Interviewer: The target is a tetratricopeptide repeat protein from Clostridiaceae.

Target sequence: MRFEQDYIKRVIDSIGKMCVAIVTSKNAIESNIEDNNYDMKISEDDLLEIMVKKYVDQGNINEAENIIFEAIKIHKTKKSYEIALDFYKHINDYSDEKLKELNFSREEIVDGLNEIKNTFR

Starting minibinder sequence: PRNNPPPRESAILWYRVSLEFLADIIREYQEILRTTPPGDRAIRAATSSILASIRELRARTEGILRAVQS

Co-folded model of the target and the binder:
């Protein structure tokens, strides 16, 4: 029940976030909700975003980095590029001590960003 | 530190990890649908649509994994 409630909140937040991200006007958001227009498609990029968020929440940032690069080997999209950049931006806000605790480093962030840039050149 | 497996092995890993996540996501969305009150039509419709899309993605992923392994 607790796990279920937490996931229900996450699903609702994700649906709302996707609606806002796709639609930039208040009227369009209200129209989609009022018209029951929730015919949403889940892509591999959406799945990647879910995976990365889950791994990061667990403190498994090396696994998050690994899955990002595995996904990019299969499909290079604007969304996967944004997910990779957002991942490095997020963990770059960690302290040096937290990065070390998670078996990561500033050097690895720089190396990862350079590899992302080279991959999407 | 990153892994860097060979291309074929890397593709197999991506699809296998994807299928594990898809199975978990399907279970979570099924639970959401089961516990969402009938009066919450917007949430139920969105959840059902997402479930259909996730099942379609799982089927496609399974097909790709079979092709890569053969």
């Amino acid at each position: 029940m607790r796990f279920e409630q937490d996931y229900i909140k996450r699903v609702i937040d994700s649906i709302g976030k996707m609606c806002v991200a796709i639609v930039t006007s208040k009227n369009a958001i209200e129209s989609n909700i009022e018209d029951n227009n929730y015919d949403m498609k889940i892509s591999e990029d959406d799945l990647l975003e879910i995976m990365v968020k889950k791994y990061v929440d667990q403190g498994n940032i090396n696994e998050a980095e690994n899955i990002i690069f595995e996904a990019i080997k299969i499909h290079k999209t604007k969304k996967s590029y944004e997910i990779a950049l957002d991942f490095y931006k997020h963990i770059n806000d960690y302290s040096d001590e937290k990065l070390k605790e998670l078996n990561f480093s500033r050097e690895e962030i720089v190396d990862g960003l350079n590899e992302i840039k080279n991959t999407f050149r | 530190p990153r892994n860097n497996p060979p291309p074929r092995e890397s593709a197999i890993l991506w699809y296998r990890v994807s299928l594990e996540f898809l199975a978990d996501i399907i279970r979570e969305y099924q639970e959401i649908l089961r516990t969402t009150p009938p009066g919450d039509r917007a949430i139920r419709a969105a959840t059902s649509s997402i479930l259909a899309s996730i099942r379609e993605l799982r089927a496609r992923t399974e097909g790709i994994l079979r092709a890569v392994q053969s």

Designer: All structures and binding outcomes here are computed predictions, not measurements.

Interviewer: Take the binder mutations Tyr15→Val/Ile50→Tyr, on helix 1 and helix 2 respectively. The start has no reliable pose, so the old contacts are unknown. Where does this variant stand relative to it in predicted binding?

Designer: Behind it, so the start remains the running best. The variant cannot be placed reliably either, leaving no contacts to explain the result.

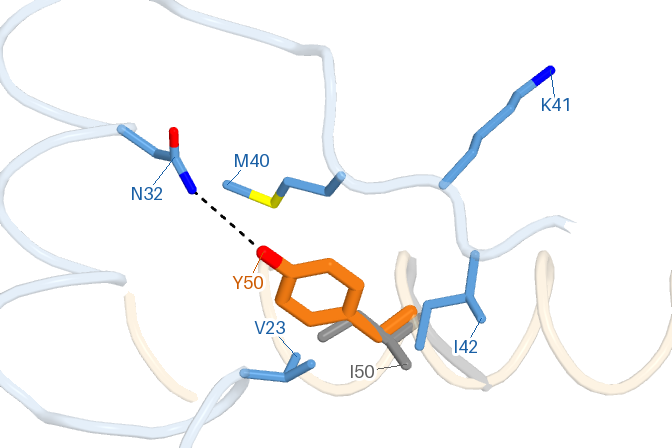
Binder Ile50→Tyr near target Val23, Met40 and Ile42, with the old binder laid onto the new pose, the old side chain gray, the new one orange and target residues blue. Only one of the repeated predictions is pictured each time, with dashes for its possible hydrogen bonds; the discussion ignores those that don't recur across predictions.

Interviewer: Binder Trp14, on helix 1, also has no dependable contacts. If we make Trp14→Phe, do we lose predicted affinity?

Designer: No, we gain a great deal, and this becomes the running best. The binder now has a credible pose, with Phe14 against target Met51, Ile67, Glu70, Ala71 and Ile74. This largely nonpolar pocket probably fits a phenyl ring better than the bulkier indole.

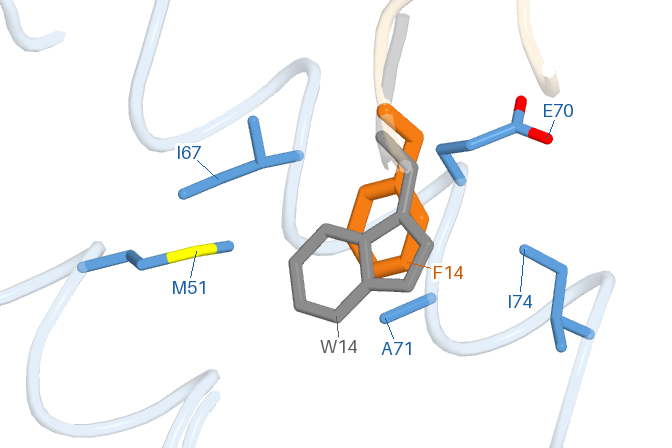
Trp14→Phe among target Met51, Ile67, Glu70, Ala71 and Ile74, with the old binder laid onto the new pose.

Interviewer: Binder Leu57, on helix 2, rests against target Glu44 and Leu47. Judge Leu57→Lys: does modelled binding drop?

Designer: Yes, sharply. Lysine forms a salt bridge with target Glu44 and touches Ile42, but leaves Leu47. The pose shifts, and binder Ser49 loses its hydrogen bond to the target's Met40 backbone. A charge pair seems a poor substitute for leucine's nonpolar fit, so leucine stays.

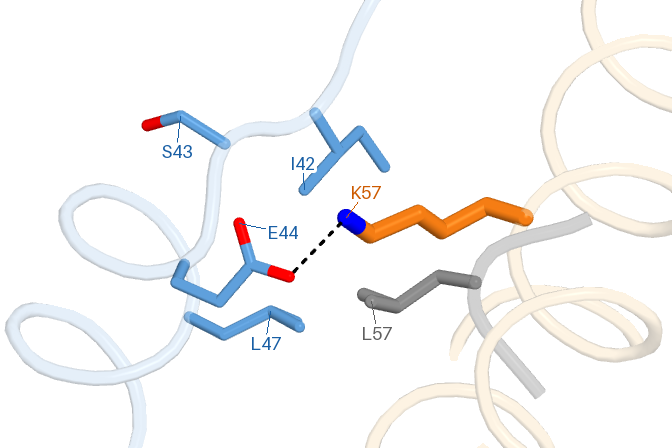
Leu57→Lys beside target Ile42, Glu44 and Leu47.

Interviewer: Binder Leu13, on helix 1, has no consistent target contact. Should I expect Leu13→Arg to leave binding intact, or change it?

Designer: Expect a change for the better, and we carry it forward. Arginine forms salt bridges with target Glu63 and Glu70, apparently using an acidic patch that leucine cannot. Binder Ala11 and Val17 also gain contact with target Ile74 and Ile67 respectively, although binder Ser10 loses its hydrogen bond to target Glu70.

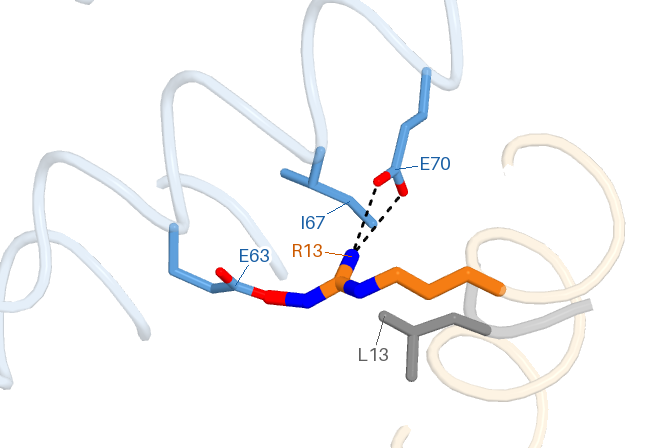
Leu13→Arg beside target Glu63, Ile67 and Glu70.

Interviewer: Binder Phe21, on helix 1, lies against target Met51, Lys54 and Tyr55, while binder Leu57 meets target Leu47. Where does Phe21→Ser/Leu57→Ser stand relative to the running best?

Designer: Far behind in predicted binding. Ser21 only grazes target Met51, and Ser57 only grazes target Ile42. Small polar side chains probably leave these nonpolar surfaces uncovered, though I cannot divide the blame between the mutations.

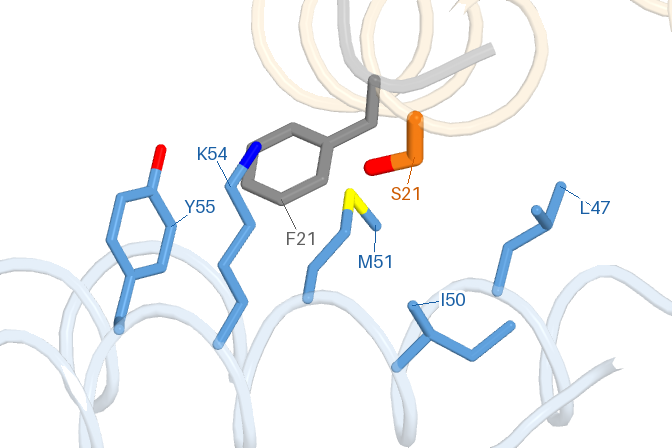
Phe21→Ser beside target Met51, Lys54 and Tyr55.

Interviewer: Binder Tyr15 now leans on target Ile74. If we make Tyr15→Val alone, do we lose predicted affinity?

Designer: Yes, it falls steeply, and the binder no longer has a trustworthy pose. Valine may be too short to replace the ring, and its branching near the backbone is less favorable in a helix.

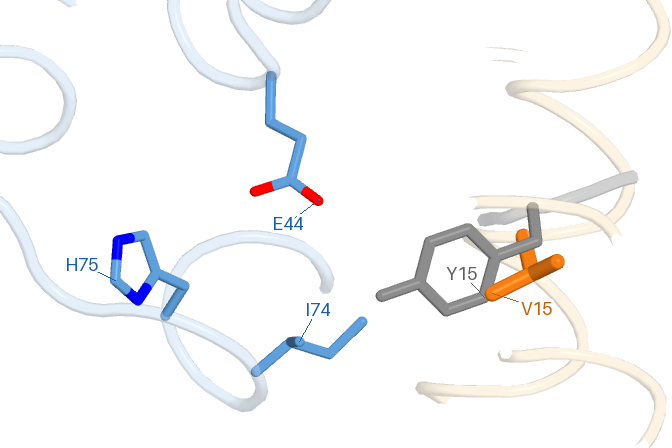
Tyr15→Val near target Glu44, Ile74 and His75.

Interviewer: On binder helix 2, Ile50 sits against target Met40 and Ile42, and Leu57 against target Leu47. Judge Ile50→Glu/Leu57→His: does computed binding drop?

Designer: Yes, heavily, and no reliable pose remains. Placing a charge against the target loop's nonpolar side chains is probably costly, but the histidine could also be responsible.

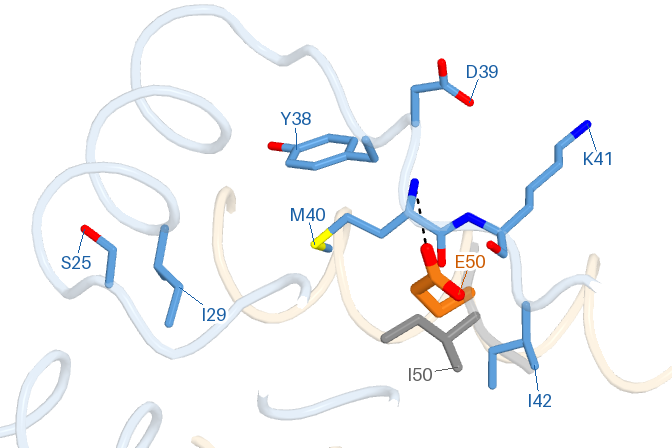
Ile50→Glu near target Ile29, Met40 and Ile42.

Interviewer: Binder Val17, on helix 1, touches target Ile67. Should I expect Val17→Met to preserve binding, or change it?

Designer: The prediction is a large change for the worse. Methionine still touches target Ile67 and also reaches Tyr55, so the contacts do not explain the loss. Crowding by the longer side chain is one possibility.

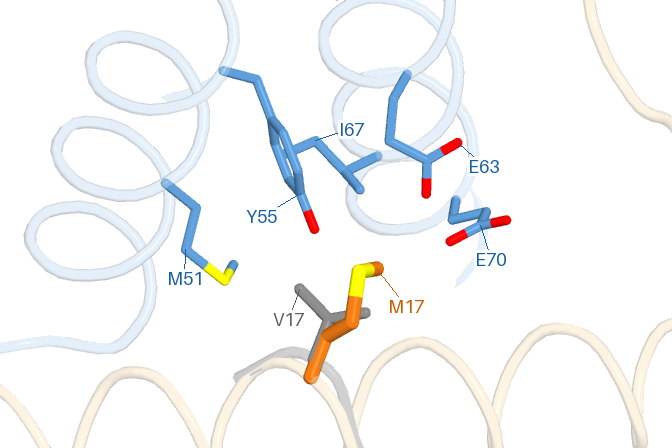
Val17→Met beside target Met51, Tyr55 and Ile67.

Interviewer: Arg2, in the binder's opening loop, touches target Phe69, forms salt bridges with Glu65 and Glu115, and makes a backbone hydrogen bond to Glu108. Binder Ser49, on helix 2, hydrogen-bonds to the target backbone at Tyr38 and Met40. Where does Arg2→His/Ser49→Gln stand?

Designer: Behind the running best in predicted binding. His2 only brushes target Glu65 and Asn66, while Gln49 rests on target Tyr38 without the backbone bonds. Losing either set of polar interactions could account for it.

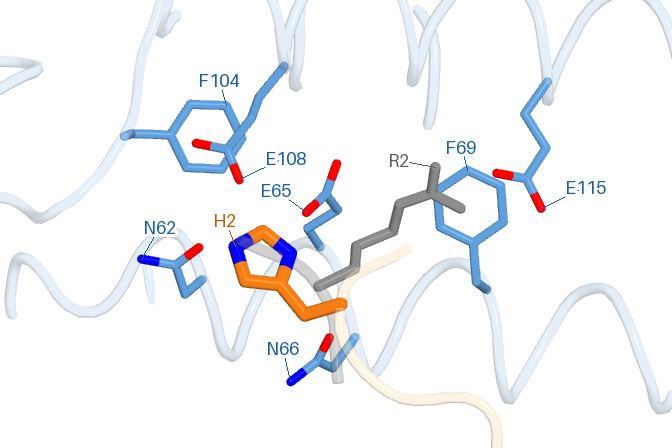
Arg2→His near target Glu65, Phe69, Glu108 and Glu115.

Interviewer: Binder Ile25, on helix 1, contacts the target's Cys19 and Ile50. If we make Ile25→Phe, do we lose modelled affinity?

Designer: Yes, it falls. The ring keeps target Ile50 but exchanges Cys19 for Leu47. That alone does not explain the decline, though a rigid aromatic group may fit this space less comfortably.

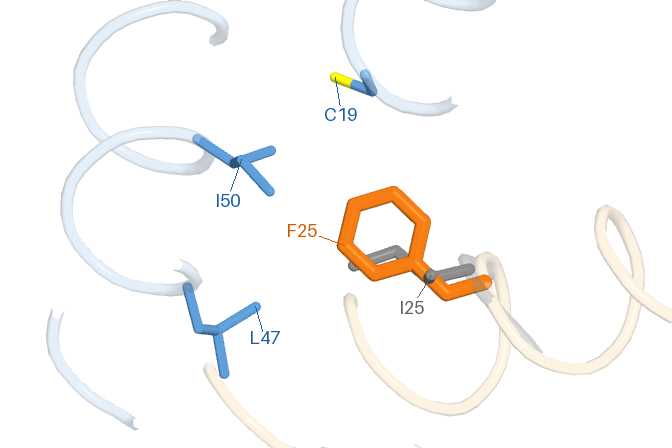
Ile25→Phe beside target Cys19, Leu47 and Ile50.

Interviewer: So binder Ile25 keeps those contacts, while binder Ile64, on helix 2, has no steady partner. Judge Ile25→Leu/Ile64→Lys: does predicted binding drop?

Designer: No, it climbs, and both mutations join the running best. Leu25 lightly touches target Thr24, Leu47 and Ile50. Binder Lys64 forms a salt bridge with target Glu44, although binder Glu56 loses its bridge to target Lys41. The new charge pair is a plausible cause, but neither mutation appears alone.

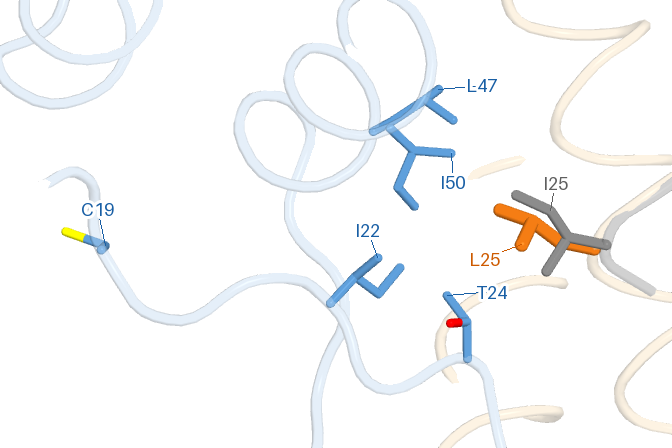
Ile25→Leu near target Cys19, Thr24, Leu47 and Ile50.

Interviewer: Binder Arg2 still engages target Glu65, Phe69 and Glu115, and binder Leu57 now meets target Ile42, Glu44 and Leu47. Should I expect Arg2→Phe/Leu57→Met to leave binding intact?

Designer: Expect a change for the worse. Phe2 finds no lasting contact, whereas Met57 keeps leucine's partners and adds target Ser43. That suggests the lost salt bridges matter, without clearing methionine.

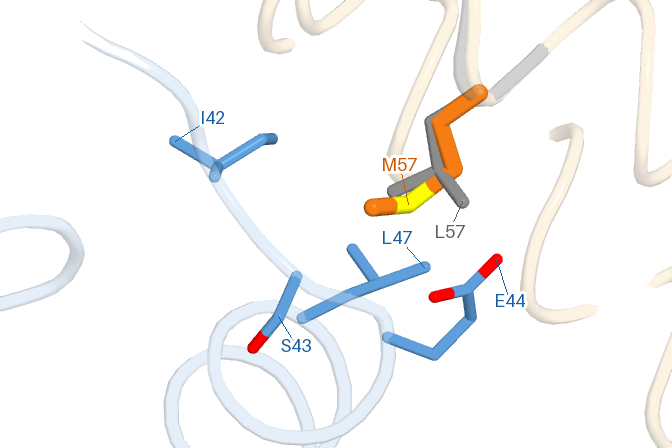
Leu57→Met beside target Ile42, Ser43, Glu44 and Leu47, with the old binder laid onto the new pose.

Interviewer: Binder Ile50 nestles against target Met40 and Ile42. Where does Ile50→Leu stand relative to the running best?

Designer: About level in predicted binding, so isoleucine stays. Leucine holds the same partners and also reaches target Ile29. The site appears to tolerate different branching when size and nonpolar character are preserved.

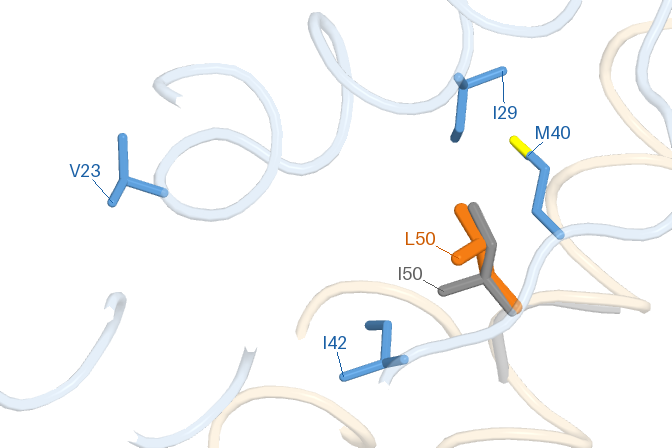
Ile50→Leu beside target Ile29, Met40 and Ile42.

Interviewer: On binder helix 1, Ala11 touches target Ile74, and Arg13 pairs with target Glu63 and Glu70. If we make Ala11→Tyr/Arg13→Lys, do we lose predicted affinity?

Designer: Yes, it falls. Tyr11 still touches target Ile74, but Lys13 pairs only with target Glu63, and binder Ile50 loses target Ile42. Lysine may be unable to span the glutamates as arginine's broad tip does, though tyrosine could contribute too.

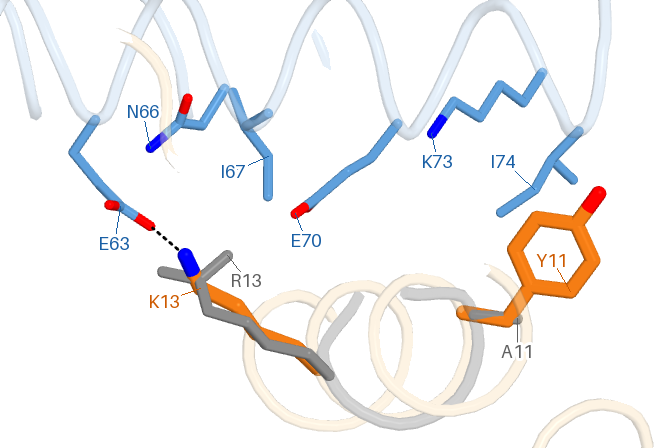
Ala11→Tyr/Arg13→Lys near target Glu63, Glu70 and Ile74.

Interviewer: Binder Ile32, on helix 1, lies against target Ser25 and Ile29. Judge Ile32→Leu: does modelled binding drop?

Designer: No, it holds roughly steady, and the running best is unchanged. Leucine contacts target Ile15 instead, while binder Val17 loses touch with target Tyr55. One nonpolar arrangement seems about as good as the other.

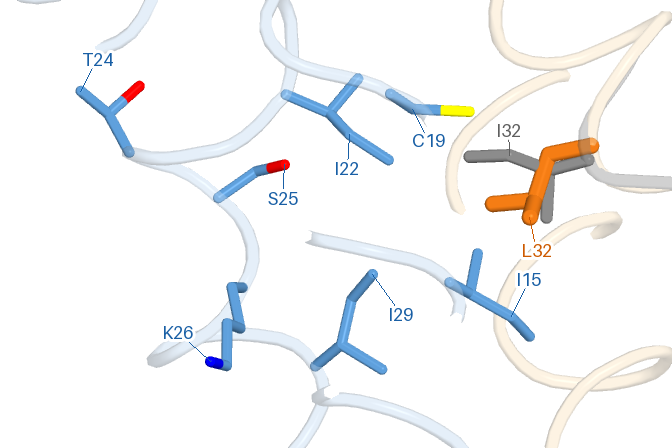
Ile32→Leu near target Ile15, Ser25 and Ile29.

Interviewer: Binder Arg13 still bridges target Glu63 and Glu70. Should I expect Arg13→Thr to leave binding intact, or change it?

Designer: Expect it to become much worse. Threonine makes no stable target contact, and binder Val17 loses target Ile67. Together with the leucine and lysine variants, this suggests that the position needs both positive charge and reach.

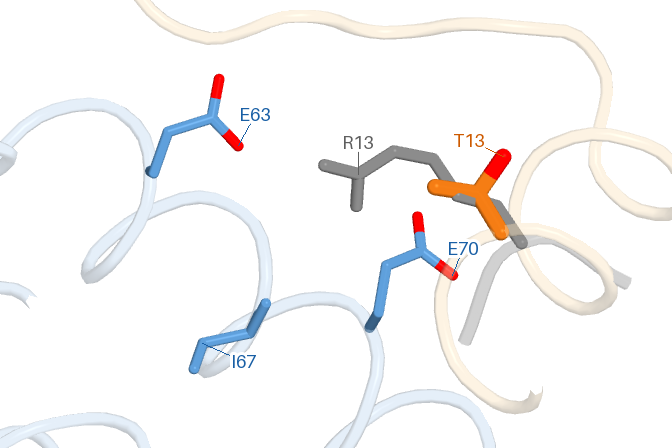
Arg13→Thr beside target Glu63, Ile67 and Glu70.

Interviewer: Binder Ser10, on helix 1, skims target Glu70 and Lys73, and binder Leu57 contacts target Ile42, Glu44 and Leu47. Where does Ser10→Asp/Leu57→Glu stand?

Designer: Far behind the running best in predicted binding. Asp10 pairs with target Lys73 but sits close to Glu70. Binder Glu57 gives up leucine's packing and faces target Glu44, which loses its salt bridge to binder Arg60. Repulsion at either site, along with lost packing, is the likely cost.

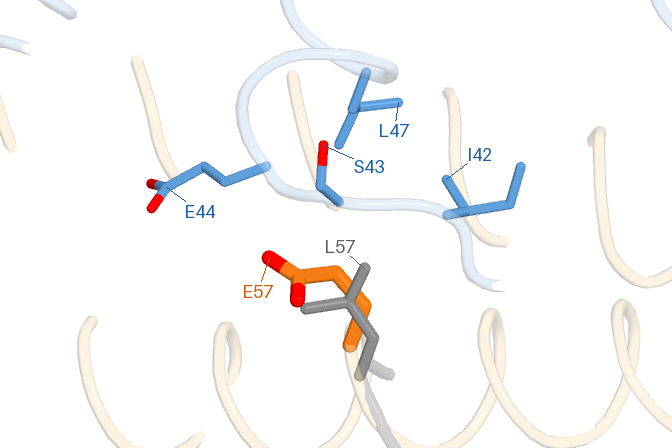
Leu57→Glu beside target Ile42, Glu44 and Leu47.

Interviewer: Pro5, in the binder's opening loop, just reaches target Lys73, and binder Ala45, on helix 2, has no regular contact. If we make Pro5→Leu/Ala45→Arg, do we lose predicted affinity?

Designer: No, we gain it, and both are kept. Leu5 only brushes target Glu70 and Lys73, while Arg45 lies on target Tyr38 and forms a salt bridge with Asp39. Binder Asn3 and Glu28 gain hydrogen bonds to target Glu70 and Ser25 respectively. Arginine looks suited to that aromatic and acidic loop, but replacing proline may also help.

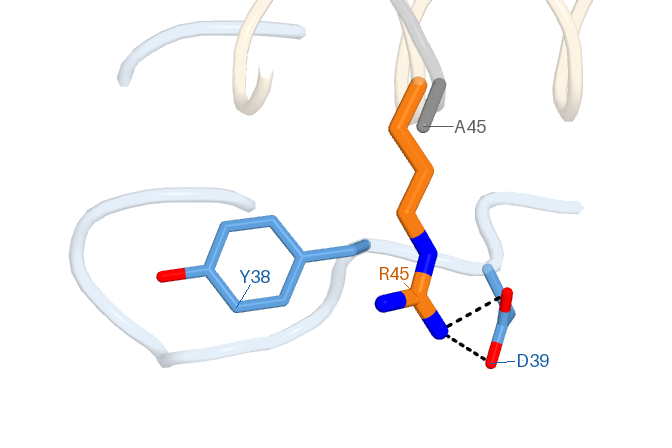
Ala45→Arg beside target Tyr38 and Asp39.

Interviewer: Which design is best overall?

Designer: The one carrying Pro5→Leu/Leu13→Arg/Trp14→Phe/Ile25→Leu/Ala45→Arg/Ile64→Lys. It has a confidently modelled interface and is predicted to bind far better than the start.

Its sequence: PRNNLPPRESAIRFYRVSLEFLADLIREYQEILRTTPPGDRAIRRATSSILASIRELRARTEGKLRAVQS

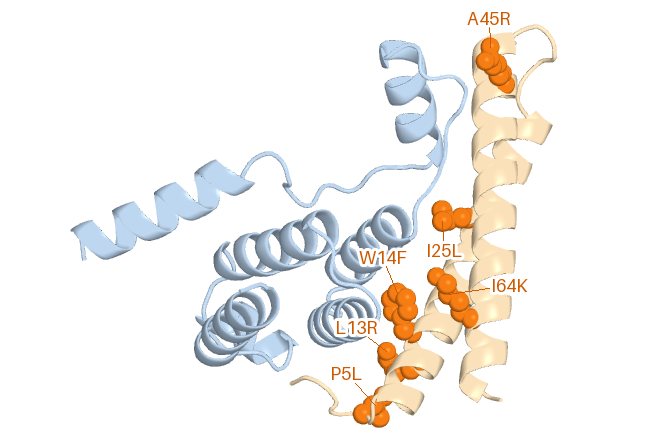
The whole final complex, with the target pale blue, the binder pale orange and side chains that differ from the start as orange spheres.

Interviewer: What does this target want from a binder?

Designer: The predictions favor a closely fitted nonpolar core. On binder helix 1, that means Phe14 in the pocket around target Met51 and Ile67, Tyr15 on target Ile74, a compact Val17, and probably Phe21 against target Met51 and Tyr55. On helix 2, they favor isoleucine or leucine at position 50, against target Met40 and Ile42, and Leu57 beside target Leu47.

Around that core, they favor positive side chains facing the target's acids, most clearly binder Arg13 between target Glu63 and Glu70. Binder Arg2, Arg45 and Lys64 fit the pattern, and binder Ser49 bonds to the target's loop backbone, though the evidence for these comes from paired mutations.

They argue against extra bulk at binder positions 14, 17 and 25, small or charged replacements in the core, and acidic side chains near target Glu44 or Glu70. Even a new salt bridge is predicted to be a poor trade when it displaces the packing of binder Leu57.